The target is a GNAT family acetyltransferase from Actinomycetes.

Target sequence: MQDEVREAAGIWARAKAHRDQSPEDTVEQTTPGILRRLSLEGAELFLARQDGRAVGFALVAPRPQTLEVFYLAVDPEAWGSGVGTRLLREVDEHARTIGRDTLELWVIADNDRAIGVYERAGWVATDEVQVDAGRLERRFLRHLR

Starting minibinder: VDDELRLIKELLKNGVRISRGRIRKGDRIDFYRMWLDENGEPVAEFIKEEPDEDPDDDSSRAN

Computed backbone of the complex, before any changes:
């Protein structure tokens, strides 16, 4: 668990820095948010590996009617290799396992790469937004068949 | 706070599809309903304020 949290924190630091074109946070700086979300009831961390190296993760937890994806990140060096799609499939299967037929996430509204991945995976934009630390995010939903 | 609401209103006025907004401020979340009025001006109606059960605001979740 601690090793996996550190791996996820490193992936998040690299993915966030790439998204924001900003200096990379340390693992110590990104770890607390991941731990806080892991403390949620029913939280699950999914890691994706290539050649033994963690290259992506998803962190999810159930809400009253949905499964919320709080993190989905792929190491920028592993983009285009199907890792994000694989993680989304694992998250779909988890939602089915716990009896949720609807998933939700928030994505930065101009993150066209991530939005493209979600839309190809059957996620649909809603008309609900939020502002968090000056960043605009849009709510997306996925309805499982 | 007012700057965040102004941002959402500007987006709505410029044609971005928005009907609900959440604004995280410190340990609180403000919820708004939003629309364009008959003159095309953005309107935001405060709905409620709730405690922010996840106050860490540096996690932008999906990449």
């Amino acid at each position: 668990m601690q090793d996996e949290v550190r791996e996820a924190a490193g992936i998040w630091a690299r993915a966030k820095a790439h998204r924001d074109q900003s200096p990379e946070d340390t693992v110590e700086q990104t770890t607390p948010g991941i731990l806080r979300r892991l403390s949620l009831e029913g939280a699950e961390l999914f890691l994706a590996r290539q050649d033994g190296r963690a290259v992506g993760f998803a962190l999810v937890a159930p809400r009253p009617q949905t499964l919320e994806v709080f993190y989905l990140a792929v190491d920028p060096e592993a983009w285009g290799s199907g890792v994000g799609t694989r993680l989304l499939r694992e998250v779909d299967e988890h939602a089915r396992t716990i009896g949720r037929d609807t998933l939700e996430l928030w994505v930065i509204a101009d993150n066209d790469r991530a939005i493209g991945v979600y839309e190809r995976a059957g996620w649909v934009a809603t008309d609900e937004v939020q502002v968090d630390a000056g960043r605009l995010e849009r709510r997306f939903l996925r309805h499982l068949r | 706070v007012d700057d965040e609401l102004r941002l959402i209103k500007e987006l709505l006025k410029n044609g971005v599809r928005i009907s609900r907004g959440r604004i995280r401020k410190g340990d609180r979340i403000d919820f708004y309903r939003m629309w364009l009025d008959e003159n095309g001006e953005p309107v935001a109606e405060f709905i409620k304020e709730e405690p922010d059960e996840d106050p860490d605001d540096d996690s932008s979740r999906a990449n």

All structures and binding effects here are computed, not measured.

The first mutant carries S60A, in the binder's tail loop, where Ser60 grazes target Glu137. S60A yields a binder predicted to grip about as firmly as its parent, the best design so far. Ala60 only brushes target Trp106 and Val107, so neither side chain seems to contribute much. The starting design remains the parent.

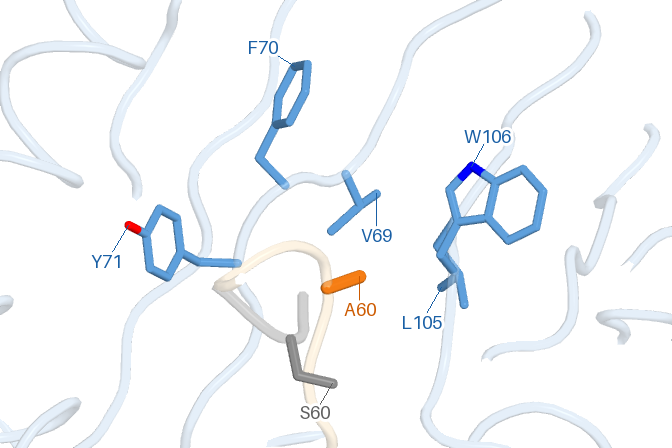
S60A near target Phe70, Tyr71 and Trp106, with the old binder overlaid on the new pose (old side chain gray, new orange, target residues blue). Here and below, any dashes link polar atoms that lie close in one sampled model; the text counts only contacts that most of the models share.

In S19R+N63F, two loop residues change. Ser19 hydrogen-bonds to target Asp127, while Asn63 pairs with the backbone of target Leu72 and touches Ala73. The predicted outcome is no real change in affinity. Arg19 keeps a backbone bond to Asp127 and adds a salt bridge, and Phe63 meets target Val74, Gly84, Ala114 and Val117. Losses elsewhere, including binder Arg61's salt bridge to target Glu137, may offset these contacts. Neither mutation is kept.

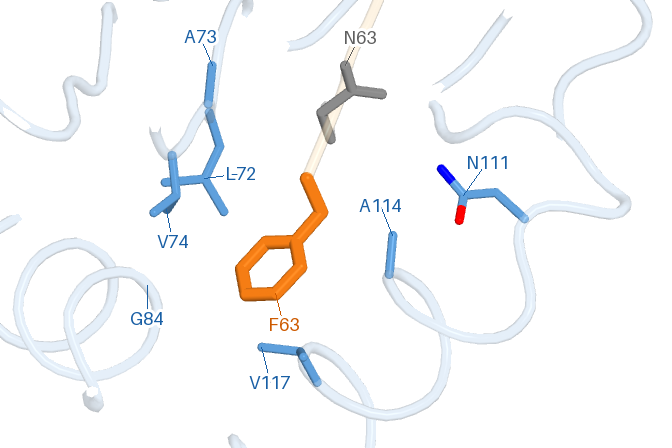
N63F among target Val74, Gly84, Ala114 and Val117.

D57K reverses the charge of a tail aspartate lying near target Asp132. The mutant is modelled as neither stronger nor weaker, and the parent stays. The like-charge pairing disappears, but Lys57 only skims Asp132 and target Arg37, perhaps exchanging one weak repulsion for another.

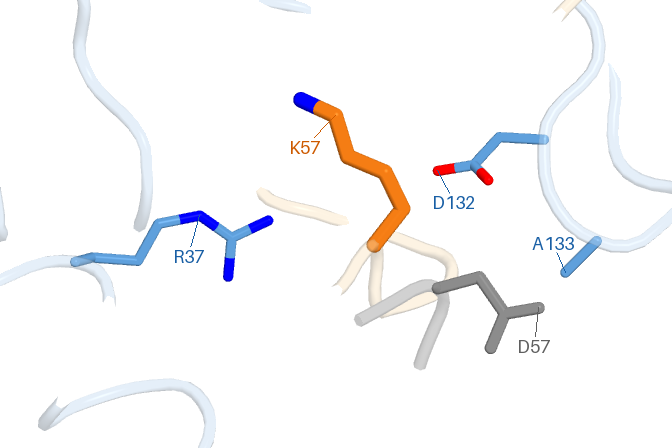
D57K beside target Arg37 and Asp132.

R22T+R61K replaces two arginines. Arg22, on the binder's first strand, lies against target Trp106 and Gln130 and forms a salt bridge with Glu128. Arg61, in the tail, bonds to target Leu72 and Glu137. This mutant is dropped, as it is predicted to bind worse. Thr22 keeps the backbone bonds to target Val129 and Val131 but loses Trp106 and Glu128, while Lys61 keeps Glu137 but loses Leu72. Either change could be responsible.

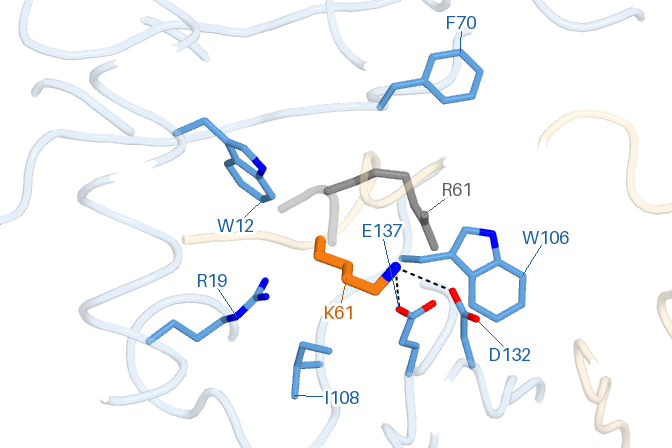
R61K with target Trp12, Ile108 and Glu137.

N63F alone replaces the terminal asparagine beside target Leu72 and Ala73. It yields a binder expected to hold on about as firmly as the parent, which stays. Phe63 settles among target Leu72, Val74, Gly84, Ala114, Val117 and Tyr118 and gives up the backbone bond. Extra hydrophobic contact here apparently earns little.

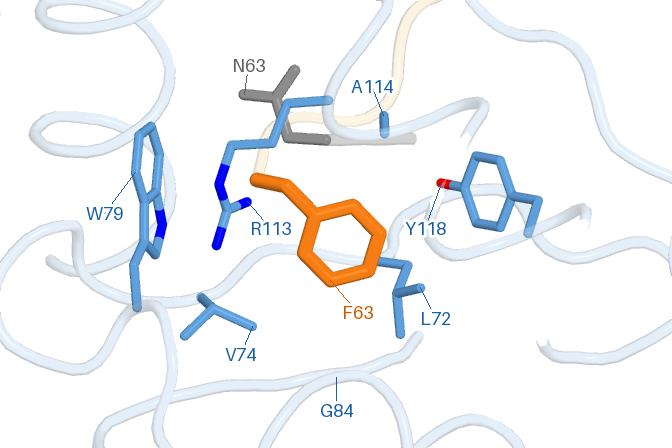
N63F among target Leu72, Val74, Ala114 and Tyr118.

N63Y puts tyrosine in place of the same asparagine. Predicted affinity is essentially unchanged, and the mutation is left behind. Tyr63 retains the Leu72 backbone bond while reaching target Val74, Trp79, Ala114 and Val117. The contacts do not explain why this brings no gain.

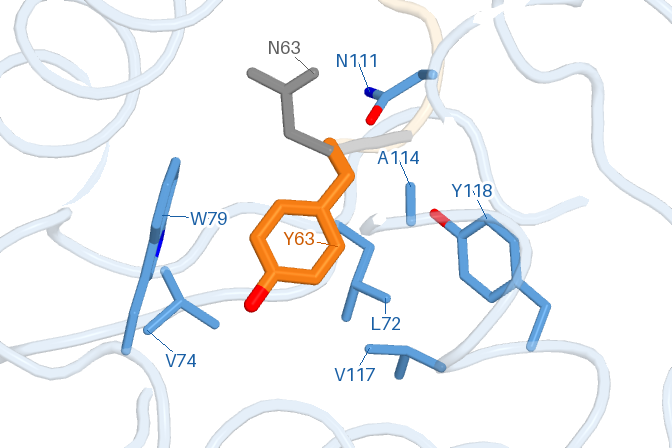
N63Y among target Val74, Trp79, Ala114 and Val117.

V16W+G21A alters two residues at the fringe of contact: loop Val16 near target Arg138, and strand Gly21 near target Val129. The mutant is the stronger predicted binder and becomes the parent. Trp16 rests on target Ala109 and Leu136, whereas Ala21 still hardly reaches Val129. Burying nonpolar surface under the indole is a plausible reason, although alanine may also stiffen the strand, and the two effects are not separated.

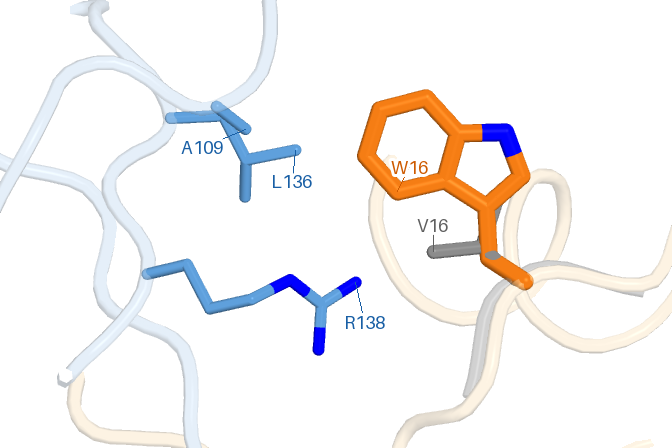
V16W with target Ala109, Leu136 and Arg138.

L7W changes a leucine on the binder's first helix that has no lasting contact with the target. This mutant is a keeper, predicted to bind better, and the parent now carries L7W+V16W+G21A. Trp7 lies against target Val131 and Leu136, and binder Asp56 picks up a salt bridge to target Arg36. The larger ring probably spans a gap that leucine cannot, extending the hydrophobic patch formed by binder Ile8, Leu11 and Trp16.

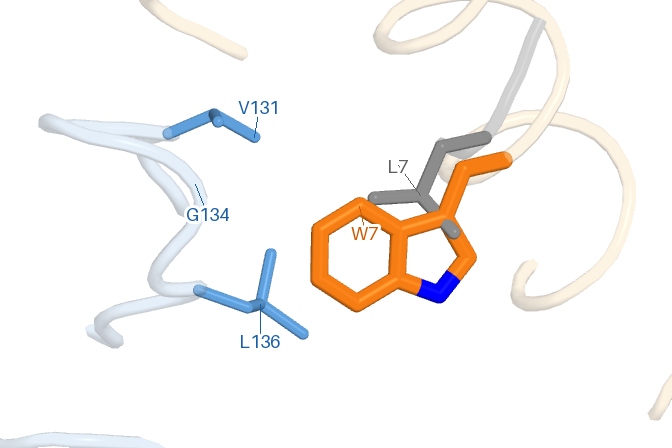
L7W with target Val131, Gly134 and Leu136.

E4K+I18K replaces helix Glu4, which leans on target Val131, and loop Ile18, which covers target Val129. It yields a binder predicted to grip far less firmly, so the parent stays. No reliable bound structure emerges. A charge in place of isoleucine against a nonpolar valine is a likely cost, but the charge reversal at position 4 may also matter.

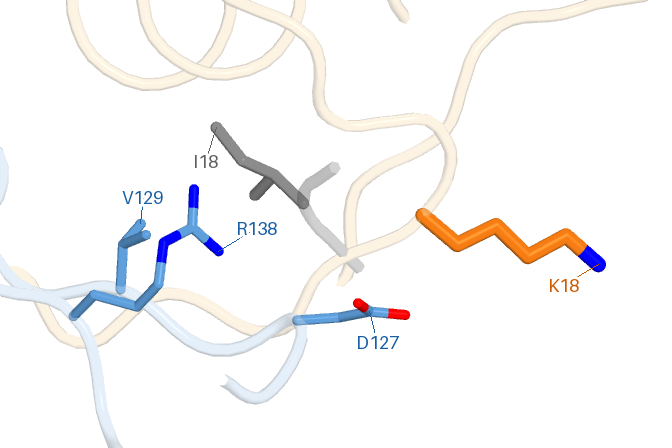
I18K overlaid on the parent's pose, near target Asp127, Val129 and Arg138.

D56E+S59T makes two conservative changes in the tail, where Asp56 pairs with target Arg36 and Ser59 grazes target Glu137. The computed outcome is about the same affinity, and neither is kept. Glu56 moves beside the like-charged target Asp132, and Thr59 brushes target Trp12, Phe70 and Tyr71. Binder Asp57 takes over the Arg36 salt bridge, suggesting that the tail's acids can stand in for one another.

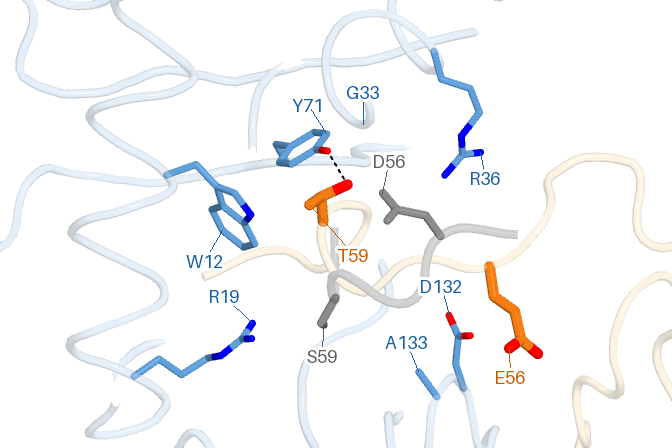
D56E+S59T with target Trp12, Arg36, Tyr71 and Asp132.

R17P+A21E changes loop Arg17, which touches target Asp127 and makes a backbone hydrogen bond to Arg138, along with Ala21 at the edge of target Val129. The mutant is modelled as a far weaker binder and is discarded. Its placement is too uncertain to give contacts. Proline may distort the approach to the strand, and glutamate may bring a charge too close to nonpolar surface.

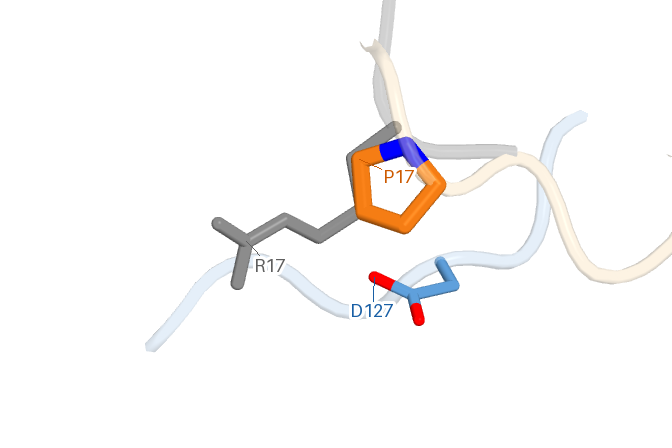
R17P overlaid on the parent's pose, beside target Asp127.

R17Y+S19I alters two loop residues that meet target Asp127, Arg17 by packing and Ser19 through its backbone. This one is dropped, with far worse predicted binding and no dependable pose. Two bulky, largely nonpolar side chains may suit this charged stretch poorly, though neither can be blamed individually.

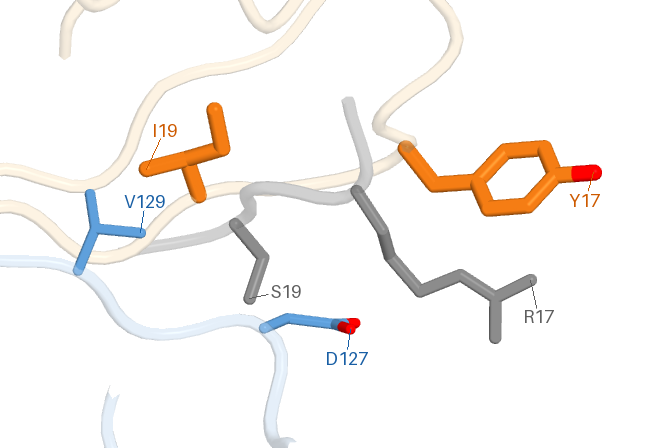
R17Y+S19I overlaid on the parent's pose, near target Asp127 and Val129.

A21F+N63Q enlarges Ala21, just within reach of target Val129, and Asn63, backbone-bonded to target Leu72. The resulting binder is expected to grip less firmly, and the parent stays. Phe21 now presses on Val129, while Gln63 keeps its backbone bond and adds target Ala15, Arg19 and Ala73. These contacts do not explain the loss. Since position 63 tolerates larger residues, crowding at position 21 is a reasonable suspicion.

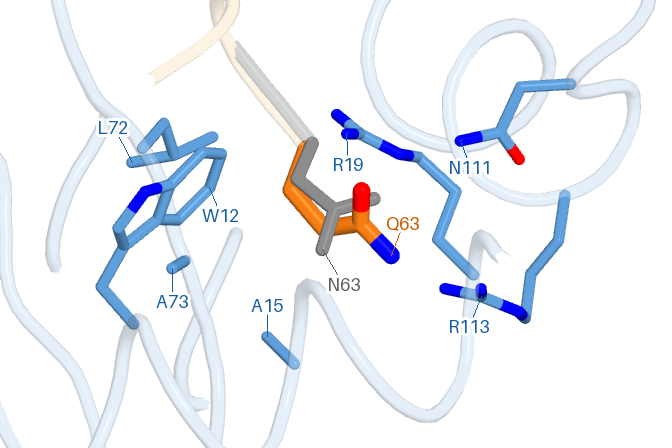
N63Q with target Ala15, Arg19, Leu72 and Ala73.

L11G+R61L replaces helix Leu11, which sits on target Leu136, and Arg61, which in this parent forms salt bridges with target Glu68 and Glu137 and touches Trp106. The prediction is a loss of affinity, so both are rejected. Gly11 makes no stable contact, and binder Trp16 loses target Ala109. Leu61 trades the salt bridges for contacts with target Leu72, Asn111 and Tyr118. Glycine probably hollows out the hydrophobic patch and loosens the helix, though R61L may share the cost.

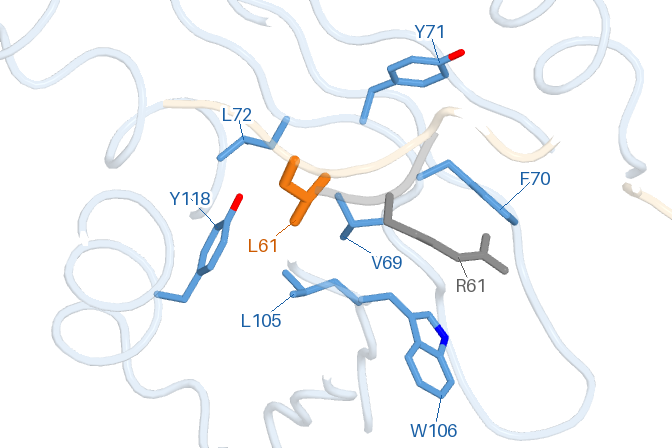
R61L near target Leu72, Trp106 and Tyr118, with the old binder overlaid on the new pose.

R22V+R61G removes both arginines that touch target Trp106, along with their salt bridges to target Glu128, Glu68 and Glu137. The mutant is computed to be the weaker binder and is set aside. Val22 keeps the strand's backbone bonds and touches target Glu128 and Gln130, while Gly61 makes only glancing contacts. Binder Arg20 also loses its salt bridge to Glu128. As with Thr22, backbone pairing may not make up for a short, uncharged side chain.

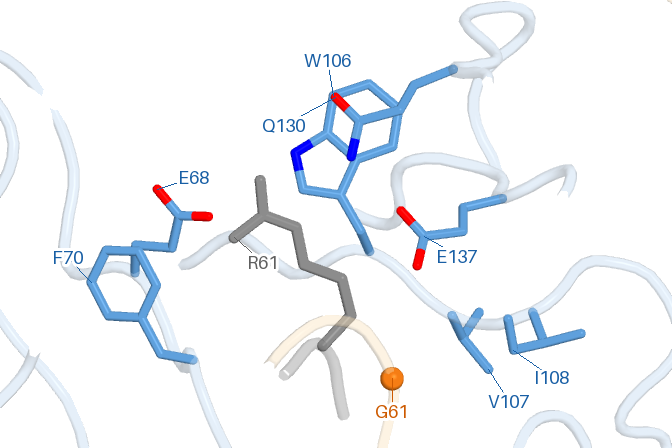
R61G with target Glu68, Trp106 and Glu137.

R17Q+R61G combines the same tail mutation with a change at Arg17, the neighbor of target Asp127 and Arg138. The prediction shows no clear gain or loss, and the parent stays. Gln17 preserves the bond to Arg138, and Gly61 makes a backbone bond to target Trp106. Arg61 thus seems dispensable, which points toward positions 22 and 11 in the earlier double mutants without proving their role.

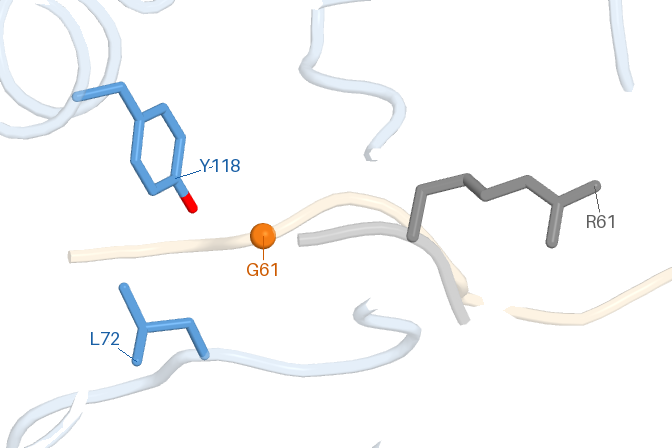
R61G near target Leu72 and Tyr118, with the old binder overlaid on the new pose.

The best design overall carries L7W+V16W+G21A and is predicted to bind far better than the start.

Final sequence: VDDELRWIKELLKNGWRISRARIRKGDRIDFYRMWLDENGEPVAEFIKEEPDEDPDDDSSRAN

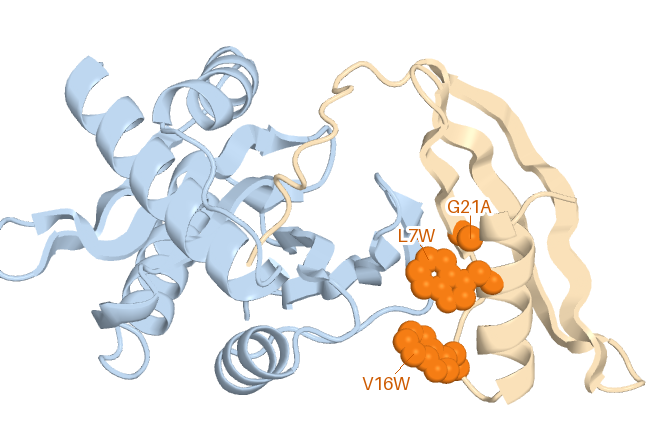
The final complex, with the target pale blue, the binder pale orange and the side chains that differ from the start as orange spheres.

The predictions favor a binder that pairs its backbone, through positions 19, 20, 22 and 24, with target Asp127, Val129 and Val131, and covers the adjoining nonpolar surface with large hydrophobic side chains. Tryptophan at 7, over target Val131 and Leu136, has the most direct support. Tryptophan at 16 is favored together with alanine at 21, and binder Ile8, Leu11 and Ile18 complete the patch. Position 22 appears to need a long, positive side chain such as arginine to reach target Trp106 and Glu128.

On the evidence of double mutants, the predictions disfavor lysines at 4 and 18, glycine at 11, bulky or charged residues at 21, short ones at 22, proline at 17, and tyrosine at 17 combined with isoleucine at 19. The tail, from 56 to 63, accepts varied side chains, but none of those tried improves predicted binding, even when they add contacts.